# Side-chain substitutions in a minibinder against a 3D domain-containing protein

The target is a 3D domain-containing protein from Bacteria candidate phyla.

Target sequence: MVAVSNPAEPVSFKKLKVIITGYSSTSWQTDNTPFITASGKYVEDGFVANNMLPFGTRVRIPELYGDKIFVVEDRMNSKKGYYHIDVWFEDYHQAKDFGAKITYIEVLEG

Starting binder sequence: QFESDLSREDRVELARSAVEFFREAEREGYSIERLRERFSERQVEKFRRRLRGDEPVEDLSNEELIEFLEMVNEGMYEIFNQ

Structure prediction before any mutation:
Amino acid sequence: MVAVSNPAEPVSFKKLKVIITGYSSTSWQTDNTPFITASGKYVEDGFVANNMLPFGTRVRIPELYGDKIFVVEDRMNSKKGYYHIDVWFEDYHQAKDFGAKITYIEVLEG
Amino acid sequence: QFESDLSREDRVELARSAVEFFREAEREGYSIERLRERFSERQVEKFRRRLRGDEPVEDLSNEELIEFLEMVNEGMYEIFNQ
């Protein structure tokens, strides 16, 4: 049996520039379930919202987060462009202070 | 539909990246033929010319960039949901 070394890392499938913003679940909205994502999961660090990619798609944001792997588990307002990624932050002020950035993402195949 | 806060330079930057995305996807055998189900033949022909570089995205108006990026979104959706 060969323990053939493989790179062990997911192979980058596609690269594209997107708009990155931040959001949190601590809105003063009267809406009811800020912690449950559109995919039906309890939100956590590493989740992103996006309207284009299937739920479960893994992405990296290399210039901002290096090798960290994010997973698409949420959707955004339908009026947002499909190339918009919203990164979840536990802390409202971190999300607010994140701003808007254009950077590459890597869509991964696993 | 398109983000109102984006500069023209930002839209061009997104559009250039999209061109590279579709060129790579085509080289890997992915298809965007289903765009013809949602867009007219003329729209699809313009889109393909822009992907080839026959109409540089840097020269497009803001309205043309918005239109292009809308087709990009539909095309990427097809590729990622095949």
């Amino acid at each position: 049996m060969v323990a053939v070394s493989n790179p062990a890392e997911p192979v980058s499938f596609k690269k594209l520039k997107v708009i990155i913003t931040g959001y949190s679940s601590t809105s003063w909205q009267t809406d009811n379930t800020p912690f449950i994502t559109a995919s039906g999961k309890y939100v956590e660090d590493g989740f992103v919202a996006n309207n284009m990619l299937p739920f479960g798609t893994r992405v990296r944001i290399p210039e901002l987060y290096g090798d960290k792997i994010f997973v698409v588990e949420d959707r955004m307002n339908s009026k947002k462009g499909y190339y918009h990624i919203d990164v979840w932050f536990e802390d409202y002020h971190q999300a607010k202070d994140f701003g808007a950035k254009i950077t590459y993402i890597e869509v991964l195949e696993g | 539909q398109f983000e109102s806060d984006l500069s023209r330079e930002d839209r061009v930057e997104l559009a250039r990246s999209a061109v590279e995305f579709f060129r790579e996807a085509e080289r890997e055998g992915y298809s965007i033929e289903r765009l013809r189900e949602r867009f007219s033949e003329r729209q699809v022909e313009k889109f393909r010319r822009r992907l080839r570089g026959d109409e540089p995205v840097e020269d497009l108006s803001n309205e043309e960039l918005i239109e292009f990026l809308e087709m990009v979104n539909e095309g990427m959706y097809e590729i990622f949901n095949q």

Structures and outcomes alike are computed, so every verdict rests on a predicted interface rather than an experiment.

## L14I/S17W/F21W/F80V

The variant L14I/S17W/F21W/F80V is disfavored by the calculation. In the starting binder, F80 of helix 4 lies among target F13, K14, L53 and V107; in the shifted pose, the smaller valine reaches only target Y82. On helix 1, W17 loses serine's hydrogen bond to the target K17 backbone, W21 trades target K14 for F13, and I14 adds target I102. The lost aromatic packing and hydrogen bond plausibly outweigh that gain.

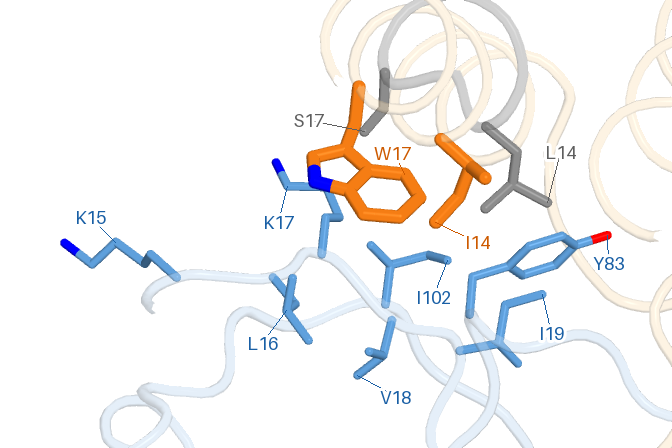
L14I and S17W near target K17, I19 and Y83, with old side chains gray, new ones orange and target residues blue. Only one of the repeated predictions is pictured each time, with dashes for its possible hydrogen bonds; the text counts only contacts that most of the models share.

## E28R/N73T

E28R/N73T is predicted to be tolerated, without improving on the parent. Reversing the charge at binder position 28 replaces a salt bridge to target K14 with a hydrogen bond to the target S12 backbone. T73 gives up packing against target Y83 but hydrogen-bonds to the backbone of Y82. These exchanges may cancel, and the starting design remains the parent.

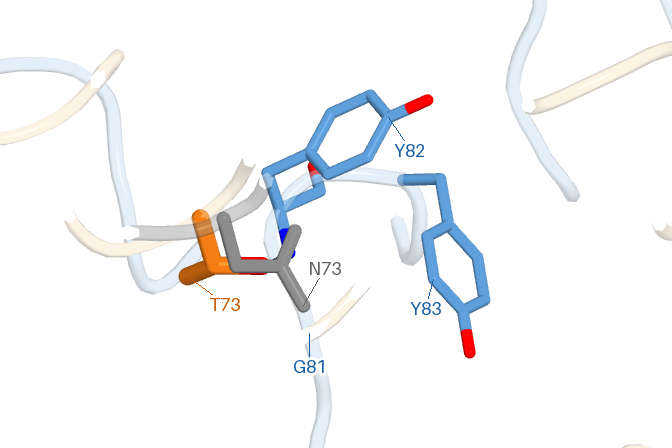
N73T beside target G81, Y82 and Y83.

## D10F/E24H/F80Y

D10F/E24H/F80Y is expected to hurt badly. No reliable pose emerges, so only the parent's contacts offer clues. Binder D10 rests against target I102, while E24 only grazes target F13 and K14. Tyrosine would bring a hydroxyl into the largely nonpolar site of binder F80, one possible cost among the changes.

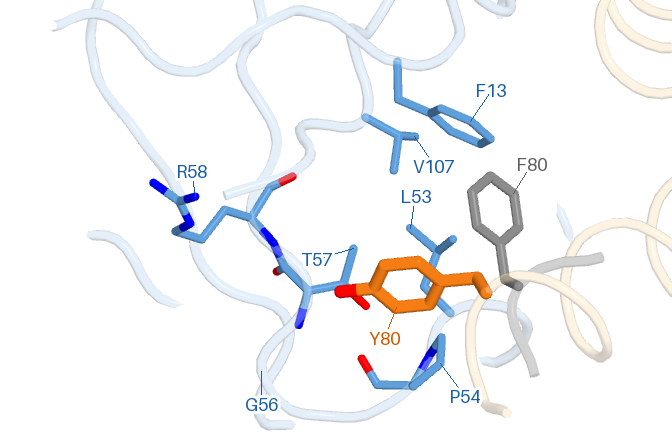
F80Y near target F13, L53 and V107, with the variant overlaid on the parent's pose.

## D10N/E13Y/L14F/A25E

The calculation strongly disfavors D10N/E13Y/L14F/A25E and cannot place it with confidence. All these substitutions fall on helix 1. Tyrosine cannot keep binder E13's salt bridge to target K17, and phenylalanine may crowd the space L14 occupies against target K17, V18, I19 and Y83.

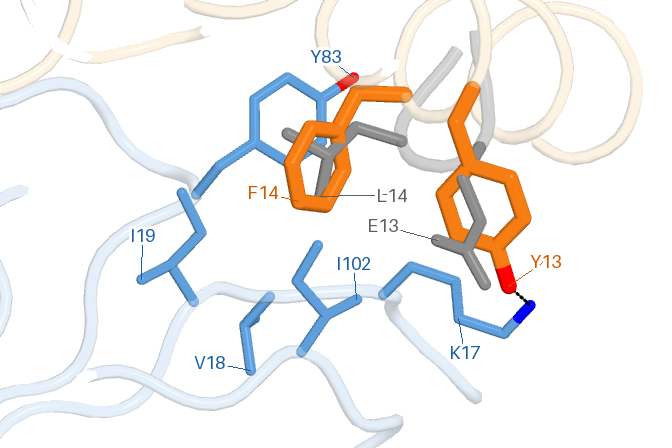
L14F and E13Y with target K17, V18, I19, Y83 and I102.

## S17E/A25L/F80L

S17E/A25L/F80L is predicted to be very damaging, leaving the binding mode uncertain. Glutamate removes the small hydroxyl through which binder S17 bonds to the target K17 backbone. Leucine keeps position 80 hydrophobic but lacks the broad ring, and at position 25 it adds bulk beside target K14. Any of these could contribute.

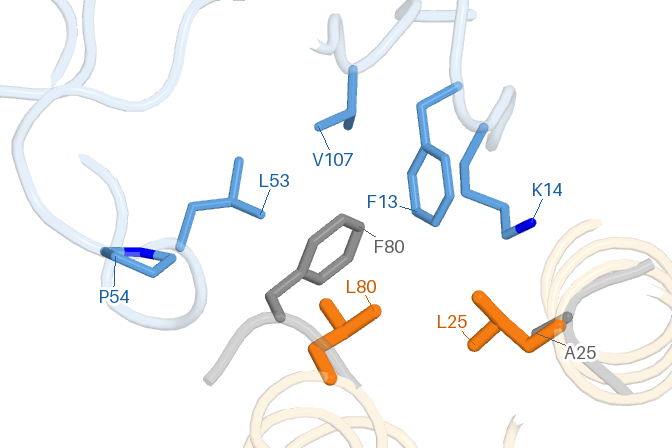
F80L and A25L near target F13, K14 and L53, with the variant superposed on the parent's pose.

## E3R/E24Y/L69N

With E3R/E24Y/L69N, the variant is heavily disfavored and has no dependable pose. Binder E3, in the N-terminal loop, forms a salt bridge with target K80, which arginine would be likely to repel. Asparagine also puts a polar amide where binder L69 lies against the ring of target Y83.

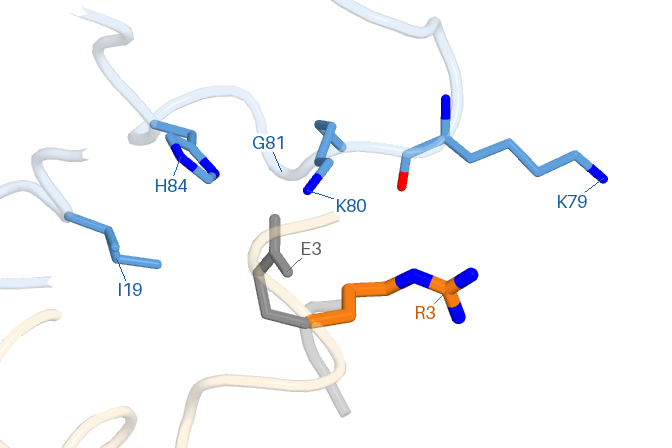
E3R near target K79, K80 and H84, with the variant laid over the parent's pose.

## D10V/E28Q/N73G

D10V/E28Q/N73G is predicted to be advantageous and becomes the parent. Valine retains the contact with target I102, offering that hydrocarbon a nonpolar partner in place of a carboxylate. Q28 exchanges the salt bridge for hydrogen bonds to target K14 and E109. Binder G73 loses asparagine's packing on target Y82 and Y83 but makes a backbone hydrogen bond to Y83. Glycine usually destabilizes helices, yet here it may let helix 4 approach more closely. No substitution can be credited alone.

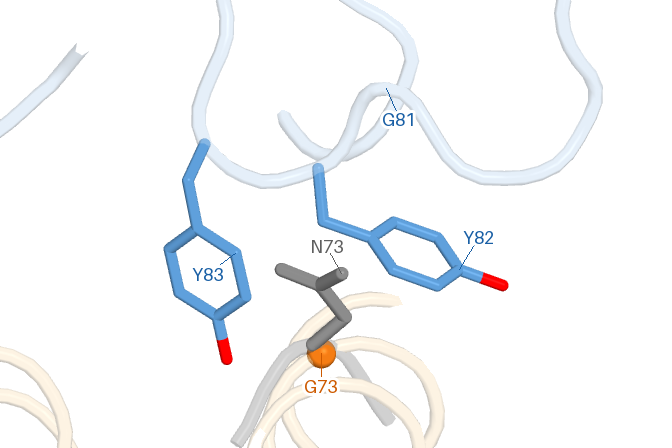
N73G next to target G81, Y82 and Y83.

## A18G/F21L/A25E

A18G/F21L/A25E is expected to hurt severely, and its placement is unresolved. In the parent, binder A18 touches target Y83, and F21 spans target K14, L16, M52 and V107. Shrinking both probably hollows out the contact face of helix 1. Any attraction between the new E25 and target K14 is evidently insufficient.

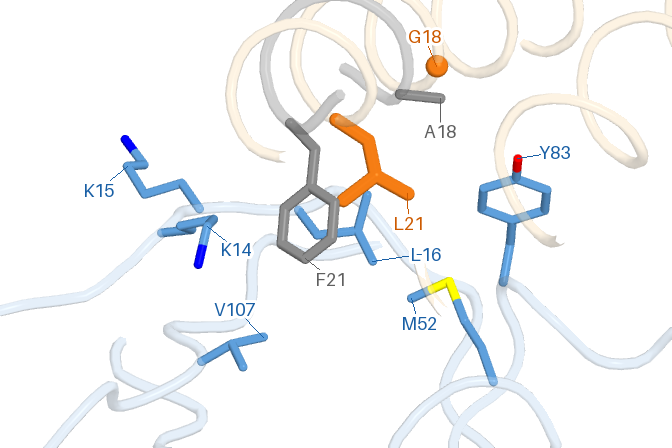
F21L and A18G near target K14, L16, M52 and Y83, with the variant overlaid on the parent's pose.

## F2K/E24Y/F80R

F2K/E24Y/F80R is strongly disfavored by the calculation, which finds no convincing pose. Positive charges replace two binder rings with nonpolar partners: F2 against target I19 and A100, and F80 against target L53 and P54. Position 24 also loses an acid beside target K14. Added positive charge seems poorly suited to this lysine-rich surface.

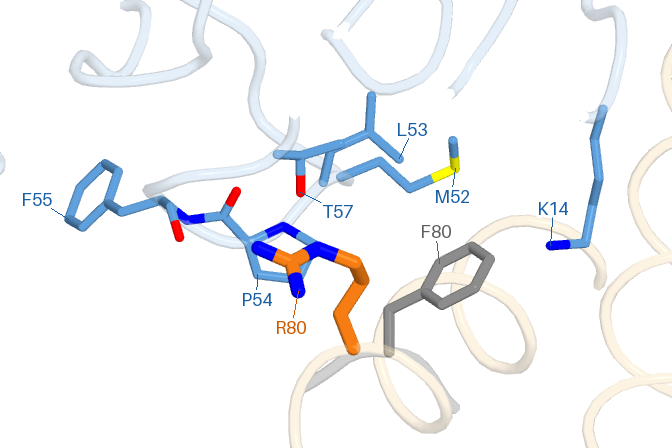
F80R near target M52, L53 and P54, with the variant superposed on the parent's pose.

## F2Y/L51V

F2Y/L51V is predicted to be highly advantageous and is carried forward. Binder Y2 leaves target I19 and A100 and only brushes K80 and H84, while position 51, on helix 3, has no persistent target contact before or after. The pose shifts, bringing binder V10 onto target I19, and binder L14 and M76 onto target Y83, as some other contacts lapse. This repacking may matter, but the substituted residues' own contacts do not explain the gain.

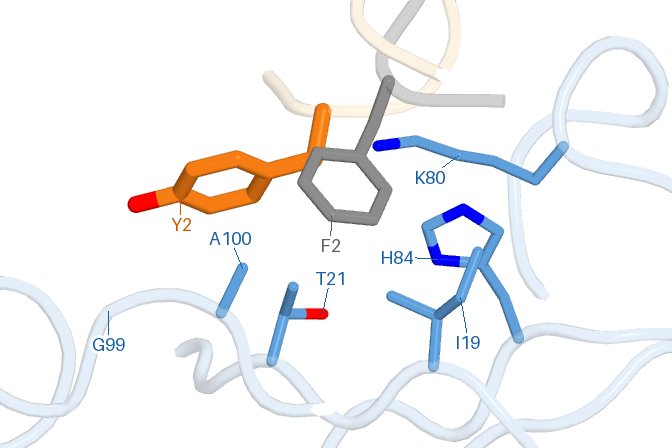
F2Y with target I19, K80, H84 and A100.

## Y2F/L14F/M76A/F80Y

Y2F/L14F/M76A/F80Y is expected to hurt greatly, and no trustworthy pose results. Besides undoing F2Y, it removes most of binder M76, whose flexible chain reaches target L16, M52 and Y83. The likely cavity comes with extra bulk at binder position 14 and a hydroxyl at position 80, so the cause cannot be singled out.

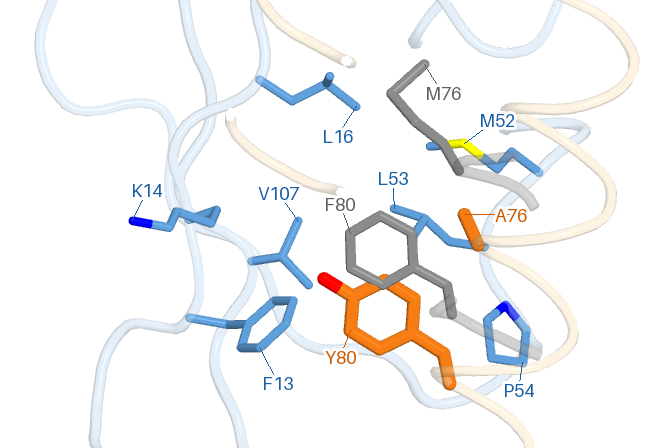
F80Y and M76A with target K14, L16, M52, L53 and V107.

## E3L/S4A/D5S

The calculation treats E3L/S4A/D5S as neutral, and the parent is kept. L3 loses glutamate's packing on target K80 and only grazes Y83, while positions 4 and 5 still make no lasting contact. Binder Y2 gains packing on target I19 and a hydrogen bond to H84, perhaps in compensation. This stretch of loop appears adaptable.

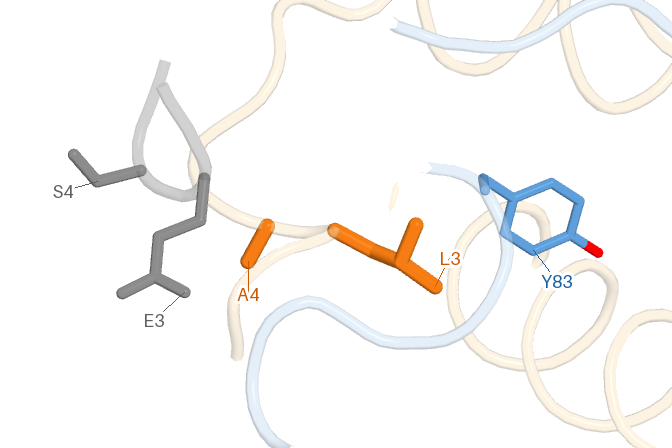
E3L and S4A with target Y83, the old binder overlaid on the new pose.

## E3D/E13F/S17A/L69I

E3D/E13F/S17A/L69I is predicted to be severely damaging and cannot be reliably positioned. It removes both of the binder's polar links to target K17: the salt bridge from E13 and the hydrogen bond from S17 to its backbone. That double loss is a plausible cause, although the shorter acid near target K80 and the reshaped side chain against target Y83 may contribute.

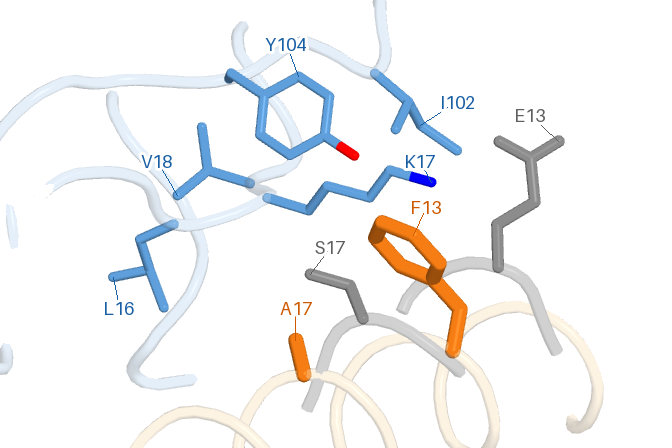
E13F and S17A near target L16, K17 and V18.

## A25V/E41R/L69V/V72A

The calculation favors A25V/E41R/L69V/V72A, making it the new parent. V25 reaches target K14, with which alanine had no stable contact. V69 preserves both the packing and the backbone hydrogen bond to target Y83; position 72 still only skims that tyrosine, and position 41 stays out of contact. Elsewhere, the backbone of binder Q1 bonds to target H84, and that of E3 to the target K79 backbone. Smaller side chains near Y83 may permit this seating, though no variant isolates their effect.

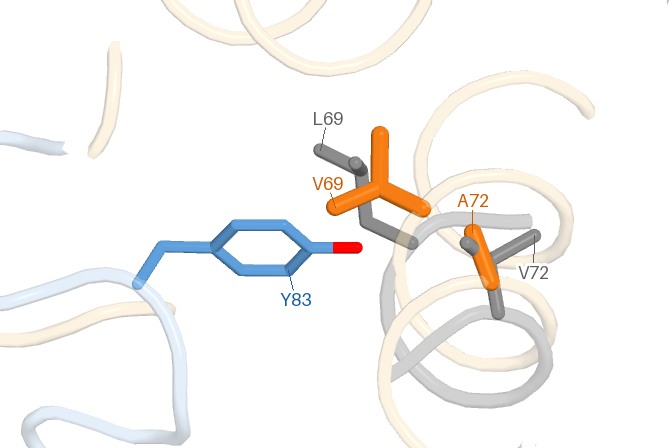
L69V and V72A beside target Y83.

## S4Q/V69M/G73L

S4Q/V69M/G73L is expected to hurt substantially. L73 packs against target Y82 and Y83, but binder positions 69 and 73 both lose their backbone hydrogen bonds to Y83, and M69 hardly reaches it. Q4 remains out of contact. The pose shifts, breaking the bond from binder E3 to target K79 and the contact of binder M76 with Y83. The larger side chains probably prop helix 4 away from the target.

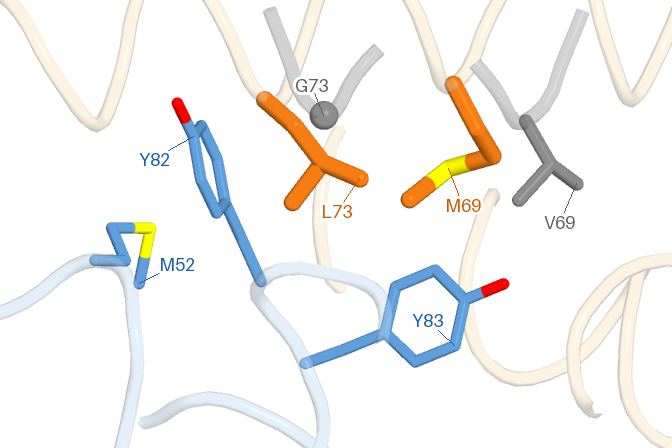
G73L and V69M with target M52, Y82 and Y83.

## Q1S/L14Y/E74K/M76A

Q1S/L14Y/E74K/M76A is markedly disfavored by the calculation. Binder Y14 extends leucine's Y83 contact to target K17, V18 and I19, and hydrogen-bonds to the I19 backbone. However, A76 loses target Y83 and nearly loses M52, while S1 lacks the backbone bonds to target K80 and H84. K74 still lies against target Y82. The losses around helix 4 and the N-terminus seem to outweigh the gains at position 14.

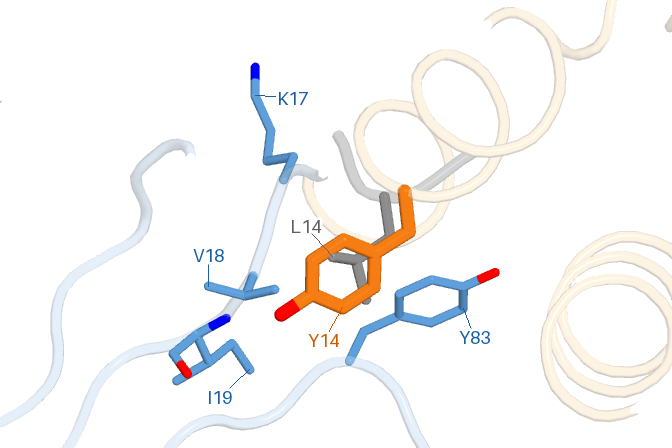
L14Y with target K17, V18, I19 and Y83.

## L14F/E74Y/I79R

L14F/E74Y/I79R is predicted to be highly damaging. Binder F14 spreads across target K17, V18, I19, Y83 and I102, but Y74 keeps little of glutamate's contact with target Y82, and R79 loses a marginal contact with target K14. Binder Q1 also loses its bond to target H84, and Y2 leaves target K79 and K80. A ring at position 14 may add local packing at the expense of the overall fit.

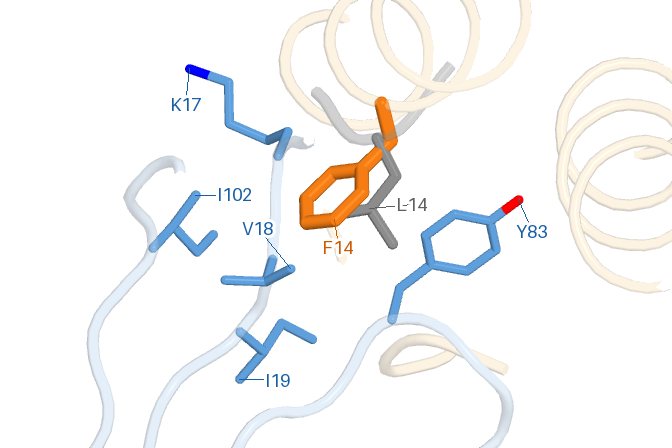
L14F with target K17, V18, I19, Y83 and I102.

## What the predictions favor

The best design combines D10V/E28Q/N73G, F2Y/L51V and A25V/E41R/L69V/V72A. It is strongly favored over the starting design, and its interface is predicted with confidence.

Final binder sequence: QYESDLSREVRVELARSAVEFFREVERQGYSIERLRERFSRRQVEKFRRRVRGDEPVEDLSNEELIEFVEMAGEGMYEIFNQ

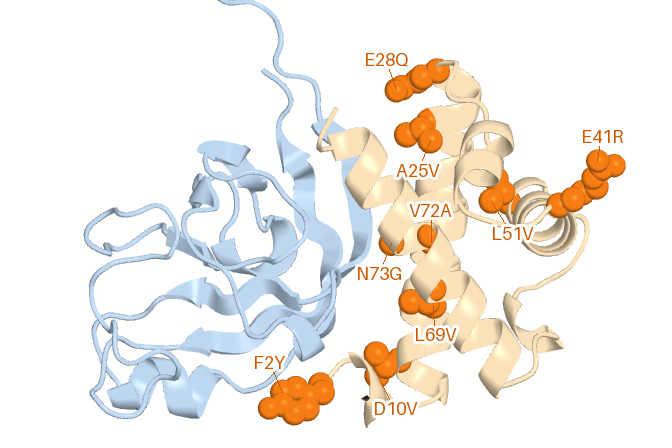
The whole final complex, with the target pale blue, the binder pale orange and side chains that differ from the start as orange spheres.

Because substitutions came in groups, these preferences are inferences. On helix 4, the predictions favor compact residues facing target Y83, with binder V69 and G73 hydrogen-bonding to it through their backbones. Larger hydrophobic residues belong further along: binder M76 against target M52 and Y83, Y77 against M52 and Y82, and F80 against K14, M52, L53 and V107. Every variant replacing M76 or F80 is disfavored.

On helix 1, target K17 is best served by an acid at binder position 13 and a small hydroxyl at 17. Medium-sized aliphatic residues suit the neighboring surface, with binder L6 and V10 against target I19, V10 also against I102, and L14 against Y83. Binder F21 and V25 cover target K14. At the N-terminus, backbone hydrogen bonds and the packing of Y2 engage the target's K79 to H84 segment, while positions 3 to 5 allow some variation.

The predictions argue against aromatic rings at binder positions 13, 14 and 24, added bulk at 69 and 73, a cavity at 76, and positive charges near the target's lysines. They favor a binder that keeps its backbone close to target Y83 and both polar links to target K17, even where a larger side chain would touch more of the target.